Substitutions in a minibinder against an MmcQ/YjbR family protein

The target is an MmcQ/YjbR family DNA-binding protein from Nakamurella.

Target sequence: MSRAPAVVMDRVARMCLALPDTTVRPAHGAPAYQIRAKTFATVMDDHHGSGRTELWIKGAPGAQREWVDSGGGKYYVPSYVGPTGWIGAWLDIDVDWPAIGELLVEGYLIQSGRRATERQDPVALLSGILELR

Starting minibinder: ERRERARRRFEAFLATDEDDEEAVRREVEALSAEFSPDGGGRFFRLALSWMPGRELLRSLFELQFLRRRAA

Folding the sequences together gives this model.
């Protein structure tokens, strides 16, 4: 089932790269999606021999606990980056793609450094990455 | 029919007093609750800190409406 991880990773790549000014670079053997040199998401296949496909996303204050507590096991505290509020999401399950889109837009905006003084339309960003328009 | 009533209610709400921020918040939460089961509307609550609530409601309604049609 190697094709399934490639399909899911490709979808995340397209979603991330649809966000304005997003770049990708390898970090520790996995793609790291960045805005202004800050990583907001990374996708891993078979991390540490897990056999799993996972997404780590930068979370807003308090978001990690909310997603993990209410997500029915779909979301978790990732190793290494968990203490800084990152959220892990399993990608080898029946994925709630609208929810993944929400997490990606949020992480992107957090790491972008853009302030409330710049008018941002988070819903338009979400629509764009879910519709790939 | 049900969708048309929802549209009319939403447009009537947008025509009301803009100073009722709590009513706007309640509508955002109501419209967003079904968008992503796992997210539970949290993204849209956060988005209120990034954009005017009435603009958010308009964008959210269009997003929910378009996704329901595509399904």
């Amino acid at each position: 089932m190697s094709r399934a991880p490639a399909v899911v990773m490709d979808r995340v790549a397209r979603m991330c790269l649809a966000l304005p000014d997003t770049t990708v670079r390898p970090a520790h053997g996995a793609p790291a999606y960045q805005i202004r040199a800050k990583t907001f998401a990374t996708v891993m296949d078979d991390h540490h021999g897990s056999g799993r496909t996972e997404l780590w996303i930068k979370g807003a204050p308090g978001a990690q606990r909310e997603w993990v507590d209410s997500g029915g096991g779909k979301y978790y505290v990732p190793s290494y980056v968990g203490p800084t509020g990152w959220i892990g999401a399993w990608l080898d399950i029946d994925v709630d793609w609208p929810a993944i889109g929400e997490l990606l837009v949020e992480g992107y905006l957090i790491q972008s450094g853009r302030r409330a003084t710049e008018r941002q339309d988070p819903v338009a960003l979400l629509s764009g990455i879910l519709e790939l328009r | 029919e049900r969708r048309e009533r929802a549209r009319r209610r939403f447009e009537a709400f947008l025509a009301t007093d803009e100073d009722d921020e709590e009513a706007v918040r309640r509508e955002v939460e109501a419209l967003s609750a079904e968008f992503s089961p796992d997210g539970g509307g949290r993204f849209f609550r956060l988005a209120l800190s990034w954009m005017p609530g009435r603009e958010l409601l308009r964008s959210l309604f269009e997003l929910q409406f378009l996704r329901r049609r595509a399904a």

Every structure and every effect described here is predicted by computer, not measured.

1. The first variant has lysine in place of Leu46, in the binder's third helix, and arginine in place of Ala71, at its C-terminus. Neither original residue touches the target consistently. The pair is expected to enhance affinity greatly, and the variant becomes the working design. The binder shifts, and Lys46 forms a salt bridge with target Glu106, taking over from binder Arg42, while Arg71 only grazes target Trp97. The lysine looks the likelier contributor, but neither substitution is tested alone.

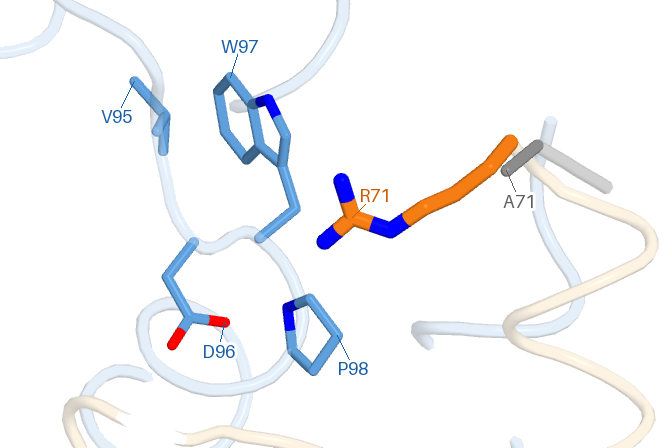
Arginine (orange) in place of Ala71 (gray), with target Val95, Asp96, Trp97 and Pro98 in blue. Here and below, any dashes link polar atoms that lie close in one sampled model; only those that persist from model to model count as bonds in the text.

2. Two binder loop positions change together: valine in place of Gly40, which has no regular target partner, and tyrosine in place of Arg67, which rests on target Pro98. The predicted effect is strongly negative, and neither is kept. The binder can no longer be placed reliably on the target, and this variant cannot tell which substitution is responsible.

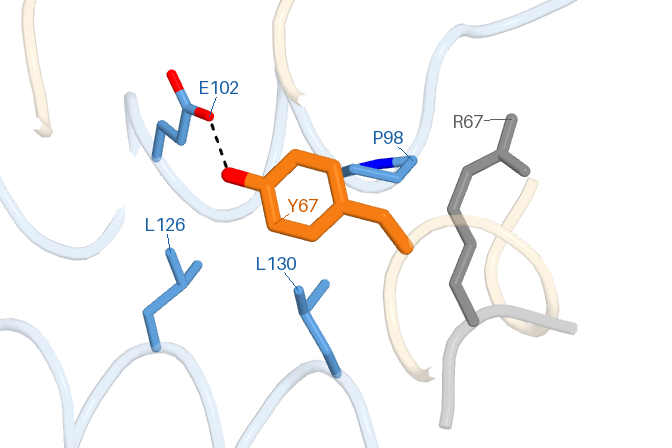
Tyrosine in place of Arg67, with target Pro98, Glu102, Leu126 and Leu130.

3. Valine in place of Gly40, in the loop before the binder's third helix, now comes alone. It is expected to reduce affinity sharply and is dropped. Again no dependable complex emerges, so valine suffices for a large loss. Since the glycine makes no lasting target contact, the loop may need its flexibility or its small size.

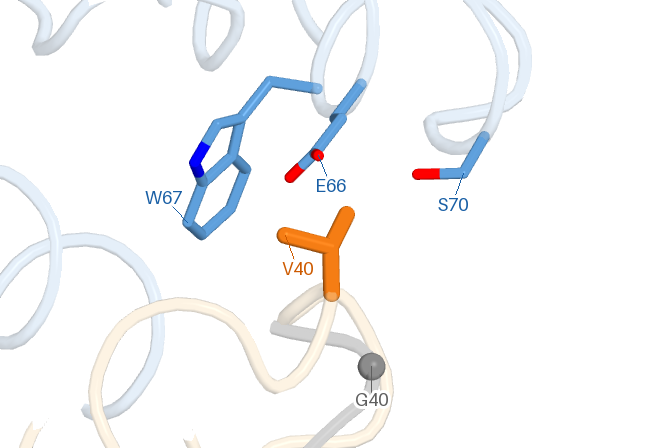
Valine in place of Gly40, with target Glu66, Trp67 and Ser70.

4. This variant combines methionine in place of Gly39, a loop residue that brushes target Trp67, Ala99 and Glu102, with histidine in place of Leu63, which meets target Ser127 from the fourth helix. A large reduction in affinity is predicted, and the working design stands. The binding arrangement becomes uncertain. Crowding in the loop and added polarity on the helix are both possible causes.

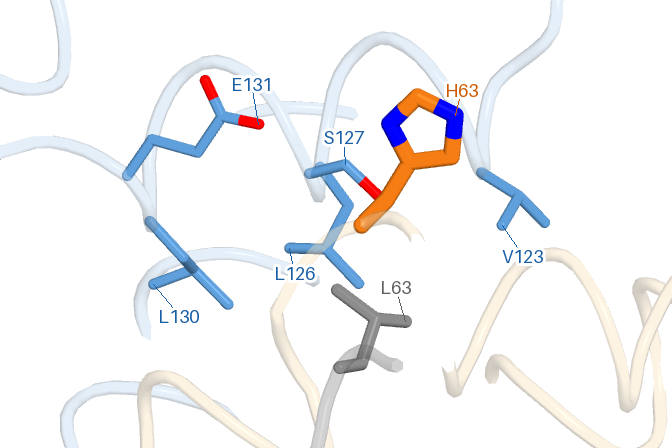
Histidine in place of Leu63, with target Val123, Leu126, Ser127, Leu130 and Glu131.

5. Valine in place of Leu66 shortens a side chain at the end of the binder's fourth helix that lies against target Glu131. The predicted effect is positive, and the substitution is carried forward. Val66 has no persistent target contact. Withdrawing a nonpolar group from a carboxylate may help, although no new interaction explains the gain.

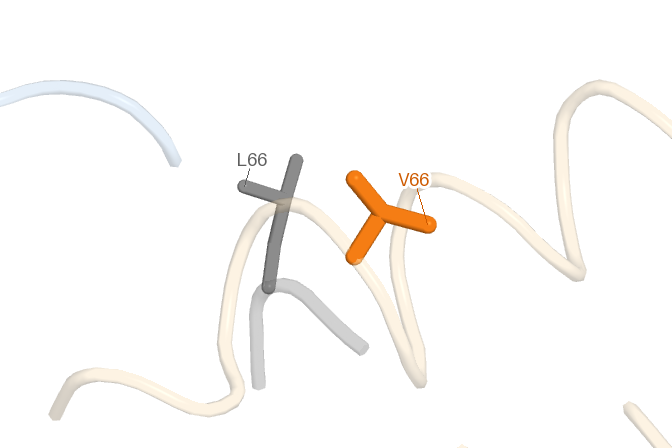
Valine in place of Leu66, with no target residue near enough to draw.

6. Phenylalanine in place of Lys46 puts an aromatic ring where the binder has a salt bridge to target Glu106. This is expected to reduce affinity greatly, so lysine stays. In a shifted complex, the ring contacts target Ala60, Glu106, Leu109 and Ile110, and a salt bridge between binder Arg67 and target Glu131 also disappears. Nonpolar packing apparently cannot make up for the lost charge pairing on this acidic surface.

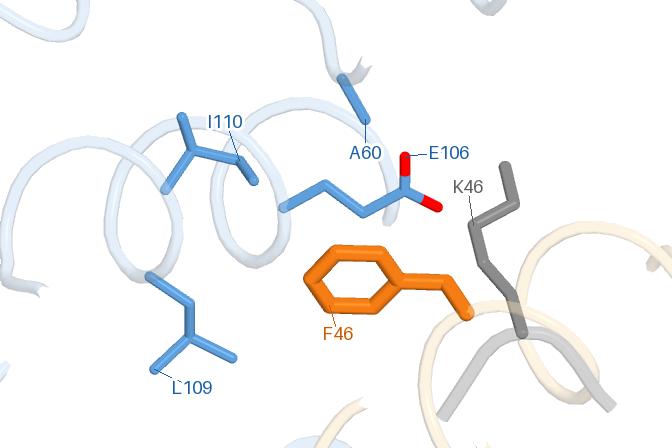
Phenylalanine in place of Lys46, with target Ala60, Glu106, Leu109 and Ile110.

7. The next variant has phenylalanine in place of Leu60, a fourth-helix residue with no consistent target contact. Its predicted effect is strongly negative, and it is set aside. There is no trustworthy complex from which to read a cause. The larger ring might disturb packing among the binder's own helices.

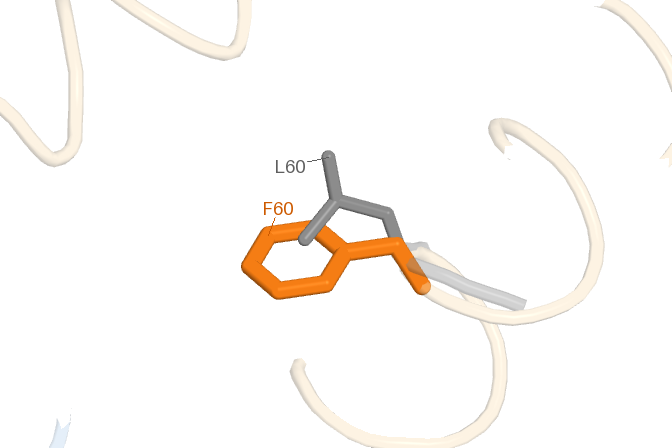
Phenylalanine in place of Leu60, with no target residue close enough to show.

8. Leucine in place of Met51 alters the loop after the binder's third helix, where methionine lightly touches target Val123. The substitution is expected to reduce affinity steeply and is not retained. The binder's position on the target becomes unclear. So faint a contact hardly explains the loss; perhaps branched leucine fits the loop less well than flexible methionine.

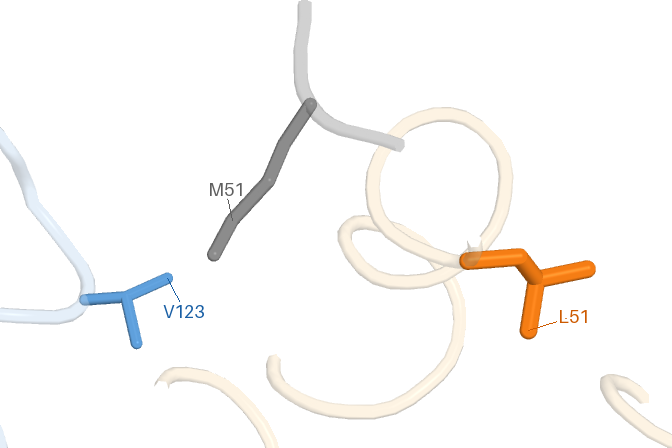
Leucine in place of Met51, with target Val123.

9. Phenylalanine in place of Arg42 changes a third-helix residue that lies against target Glu66 and Trp67 and forms a salt bridge with the glutamate. The predicted effect is negative, and arginine remains. The ring sits against target Gly62, Ala63 and Glu66, losing both the salt bridge and the tryptophan contact. As at binder position 46, a cation seems the better partner for a neighboring glutamate.

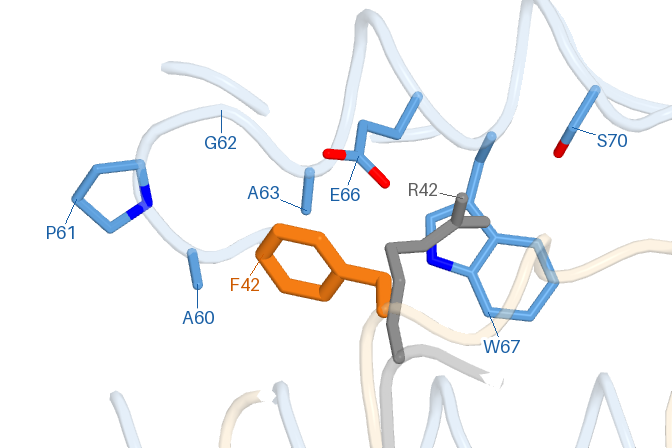
Phenylalanine in place of Arg42, with target residues including Gly62, Ala63, Glu66 and Trp67.

10. Arginine in place of Glu55 reverses a charge in the binder's fourth helix, at a position with no regular target partner. A large reduction in affinity is expected, leaving the working design unchanged. Arg55 does form a salt bridge with target Asp121, but the binder moves and its Lys46 parts from target Glu106. The new ion pair probably comes at the cost of more useful contacts.

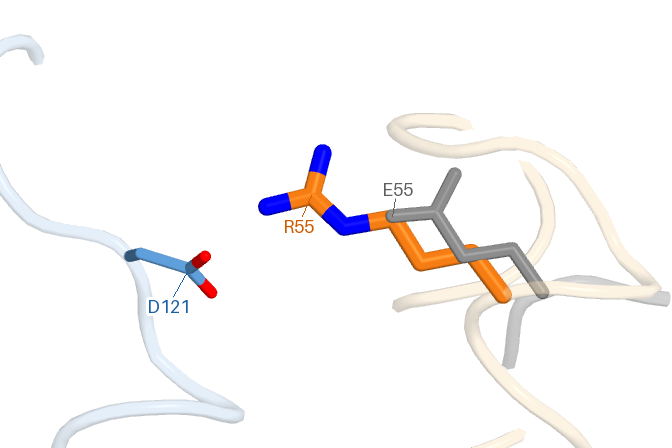
Arginine in place of Glu55, with target Asp121.

11. This variant carries arginine in place of Trp50, a third-helix residue that rests on target Asp121 and Pro122. It is expected to enhance affinity and becomes the working design. Arg50 keeps only the proline contact, so added packing does not account for the gain. A flexible, positive side chain may simply suit this acidic neighborhood better than a bulky indole.

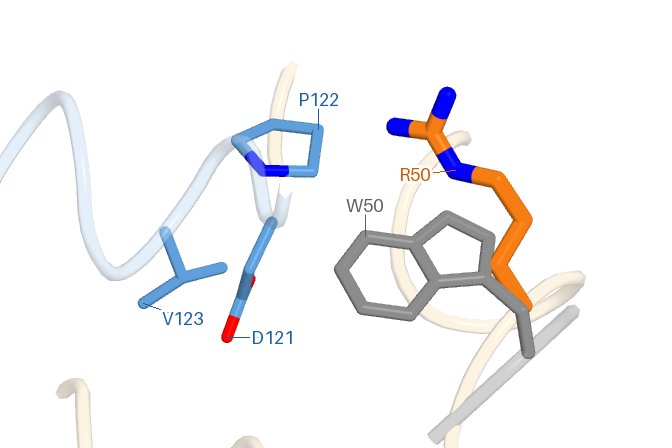
Arginine in place of Trp50, with target Asp121, Pro122 and Val123.

12. Methionine in place of Phe43, in the third helix, comes with glutamate in place of Arg68, in the binder's tail. The phenylalanine nestles among target Glu102, Val105, Glu106, Pro122, Val123 and Leu126, while the arginine just reaches target Glu131. The predicted effect is strongly negative, and both are discarded. The binder shifts, Met43 misses target Val123 and Leu126, and Glu68 finds no stable partner. Poorer filling of the ring's site and repulsion from target Glu131 could each contribute.

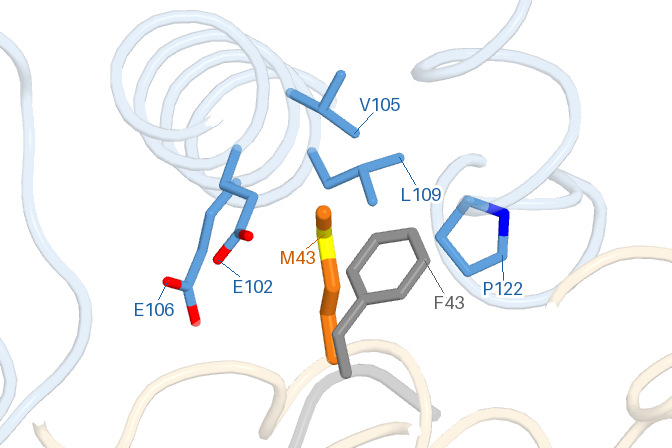
Methionine in place of Phe43, with target Glu102, Val105, Glu106, Leu109 and Pro122.

13. Threonine in place of Gly39 is paired with tyrosine in place of Arg67. In the working design, the glycine skims target Trp67, Ala99 and Glu102, and the arginine forms a salt bridge with target Glu131. Together the substitutions are expected to reduce affinity, and neither is adopted. Thr39 lies against target Trp67, Tyr67 makes no lasting contact, and the repositioned binder draws Phe35 away from target Leu126 and Leu130. That displacement may underlie the loss.

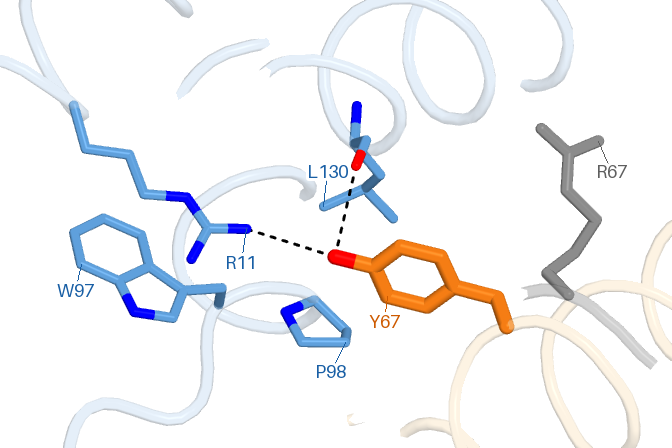
Tyrosine in place of Arg67, with target Arg11, Trp97, Pro98 and Leu130.

14. Threonine in place of Gly39 is then tried alone at that lightly touching loop position. The predicted effect is strongly negative, so glycine stays. Thr39 meets target Glu66 and Trp67, while binder Ser36 leaves target Pro98 and Ala99. A side chain here seems to push the loop out of its seat. Threonine is sufficient for a loss, which the tyrosine in the previous variant may have softened.

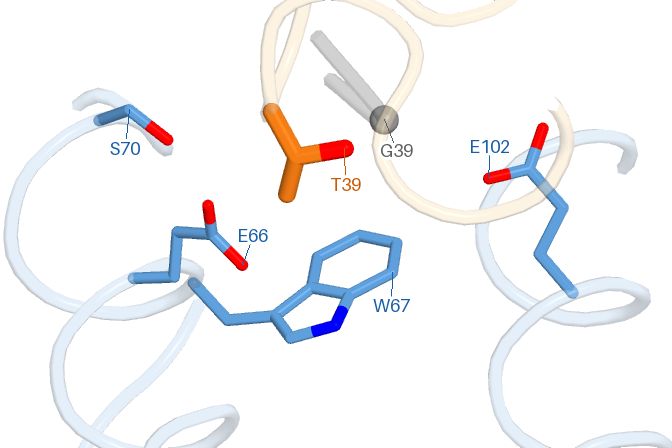
Threonine in place of Gly39, with target Glu66, Trp67, Ser70 and Glu102.

15. Methionine in place of Arg67 puts a neutral side chain at the tail position that pairs with target Glu131. An enhancement of affinity is predicted, and methionine joins the working design. It lies along target Ser127, Leu130 and Glu131. Flexible nonpolar packing near the leucine is probably worth more here than the salt bridge, which may have been weakened by exposure to water.

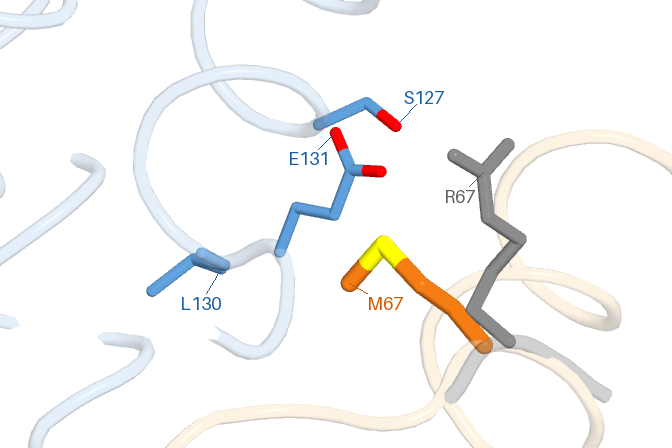
Methionine in place of Arg67, with target Ser127, Leu130 and Glu131.

16. Isoleucine in place of Phe35 changes a residue in the binder's second helix that packs against target Pro98, Leu126 and Leu130. This is expected to reduce affinity greatly, and the ring is kept. Ile35 only grazes target Asp96 and Pro98. The shorter, β-branched side chain apparently cannot reach the leucines.

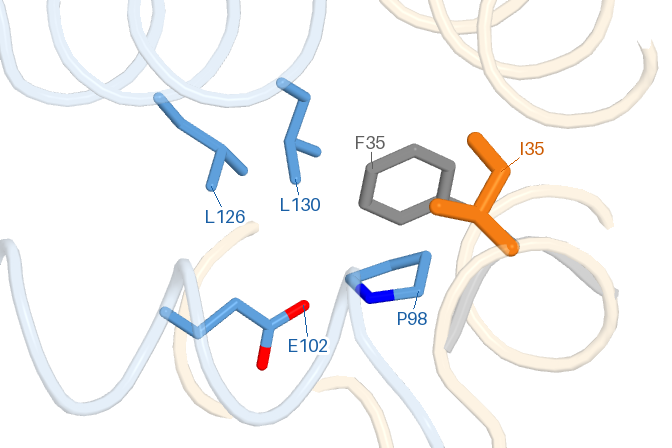
Isoleucine in place of Phe35, with target Pro98, Glu102, Leu126 and Leu130.

17. Methionine in place of Phe35 offers the same proline and leucines of the target an unbranched side chain. The predicted effect is large and negative, and the working design stands. Met35 holds no consistent target contact, suggesting that length and hydrophobicity alone cannot replace a rigid, flat ring.

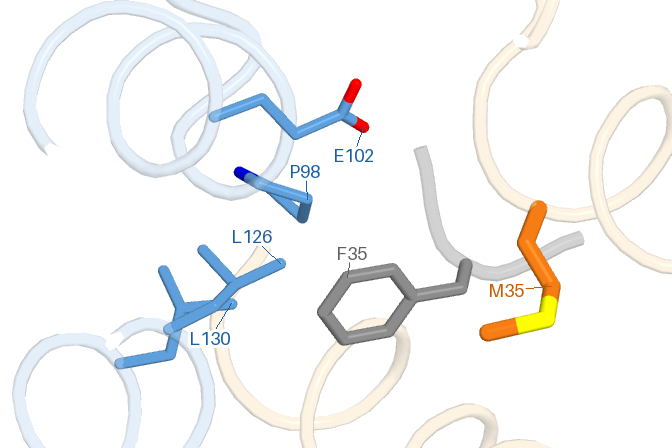
Methionine in place of Phe35, with target Pro98, Glu102, Leu126 and Leu130.

18. Tryptophan in place of Ala70 enlarges a residue in the binder's tail that touches target Leu132 and hydrogen-bonds through its backbone to target Arg11. The variant is expected to reduce affinity sharply and is dropped. Trp70 rests on that arginine but loses both original interactions, and binder Arg69 leaves target Leu130. The tail likely needs a small residue here to lie close.

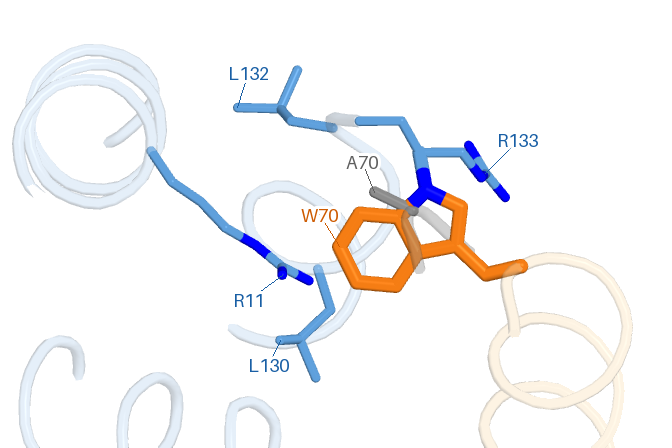
Tryptophan in place of Ala70, with target Arg11, Leu130, Leu132 and Arg133.

19. Tryptophan in place of Phe35 brings a larger aromatic group to the position that contacts target Pro98, Leu126 and Leu130. A strongly negative effect is predicted, and phenylalanine remains. Trp35 makes only glancing contact with target Asp96 and Pro98. Together with the isoleucine and methionine variants, this suggests that the site selects for the size and shape of a phenyl ring.

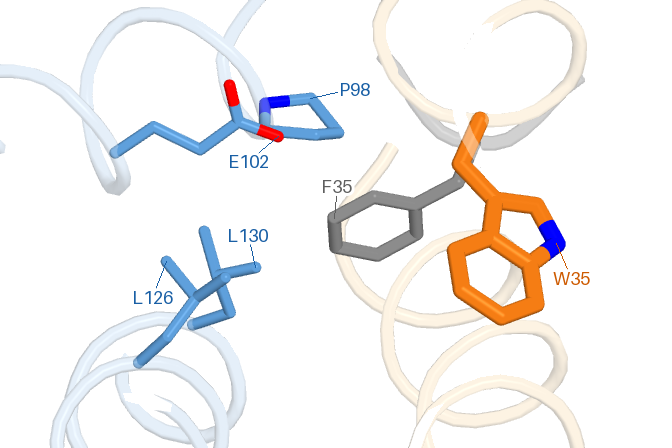
Tryptophan in place of Phe35, with target Pro98, Glu102, Leu126 and Leu130.

The best design overall is variant 15, which carries Lys46, Arg50, Val66, Met67 and Arg71. Its interface is modelled with confidence, and it is expected to have greatly enhanced affinity relative to the start.

Final sequence: ERRERARRRFEAFLATDEDDEEAVRREVEALSAEFSPDGGGRFFRKALSRMPGRELLRSLFELQFVMRRAR

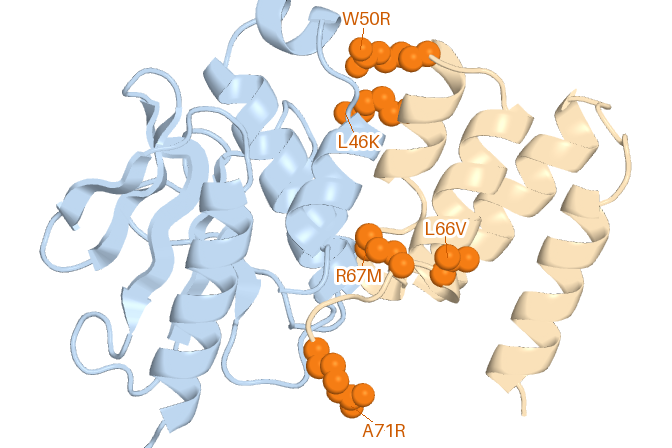
The final complex, with the target pale blue, the binder pale orange and side chains that differ from the start as orange spheres.

The predictions favor a binder with phenylalanine at position 35, against target Pro98, Leu126 and Leu130. Binder Phe43, between target Val105, Pro122 and Leu126, also appears central, though it is changed only in a pair. Beside these rings, positive side chains are preferred at binder positions 42 and 46, facing target Glu66 and Glu106. In the modelled loop, binder Ser36 hydrogen-bonds to target Glu102, and binder Asp38 engages target Lys74 and Tyr75; neither is varied.

Elsewhere on the binder, the predictions favor arginine at position 50, which in the final complex hydrogen-bonds to the backbone of target Glu118 and Gln120. They also favor compact valine at 66, flexible nonpolar methionine at 67 and small alanine at 70, with the tail running along target Leu130 to Leu132. They argue against larger residues at binder Gly39 and Gly40, phenylalanine at 42 or 46, and a new salt bridge that displaces an established one. Even conservative substitutions at binder Met51 and Leu60 are disfavored, so a position with little target contact is not necessarily free to change.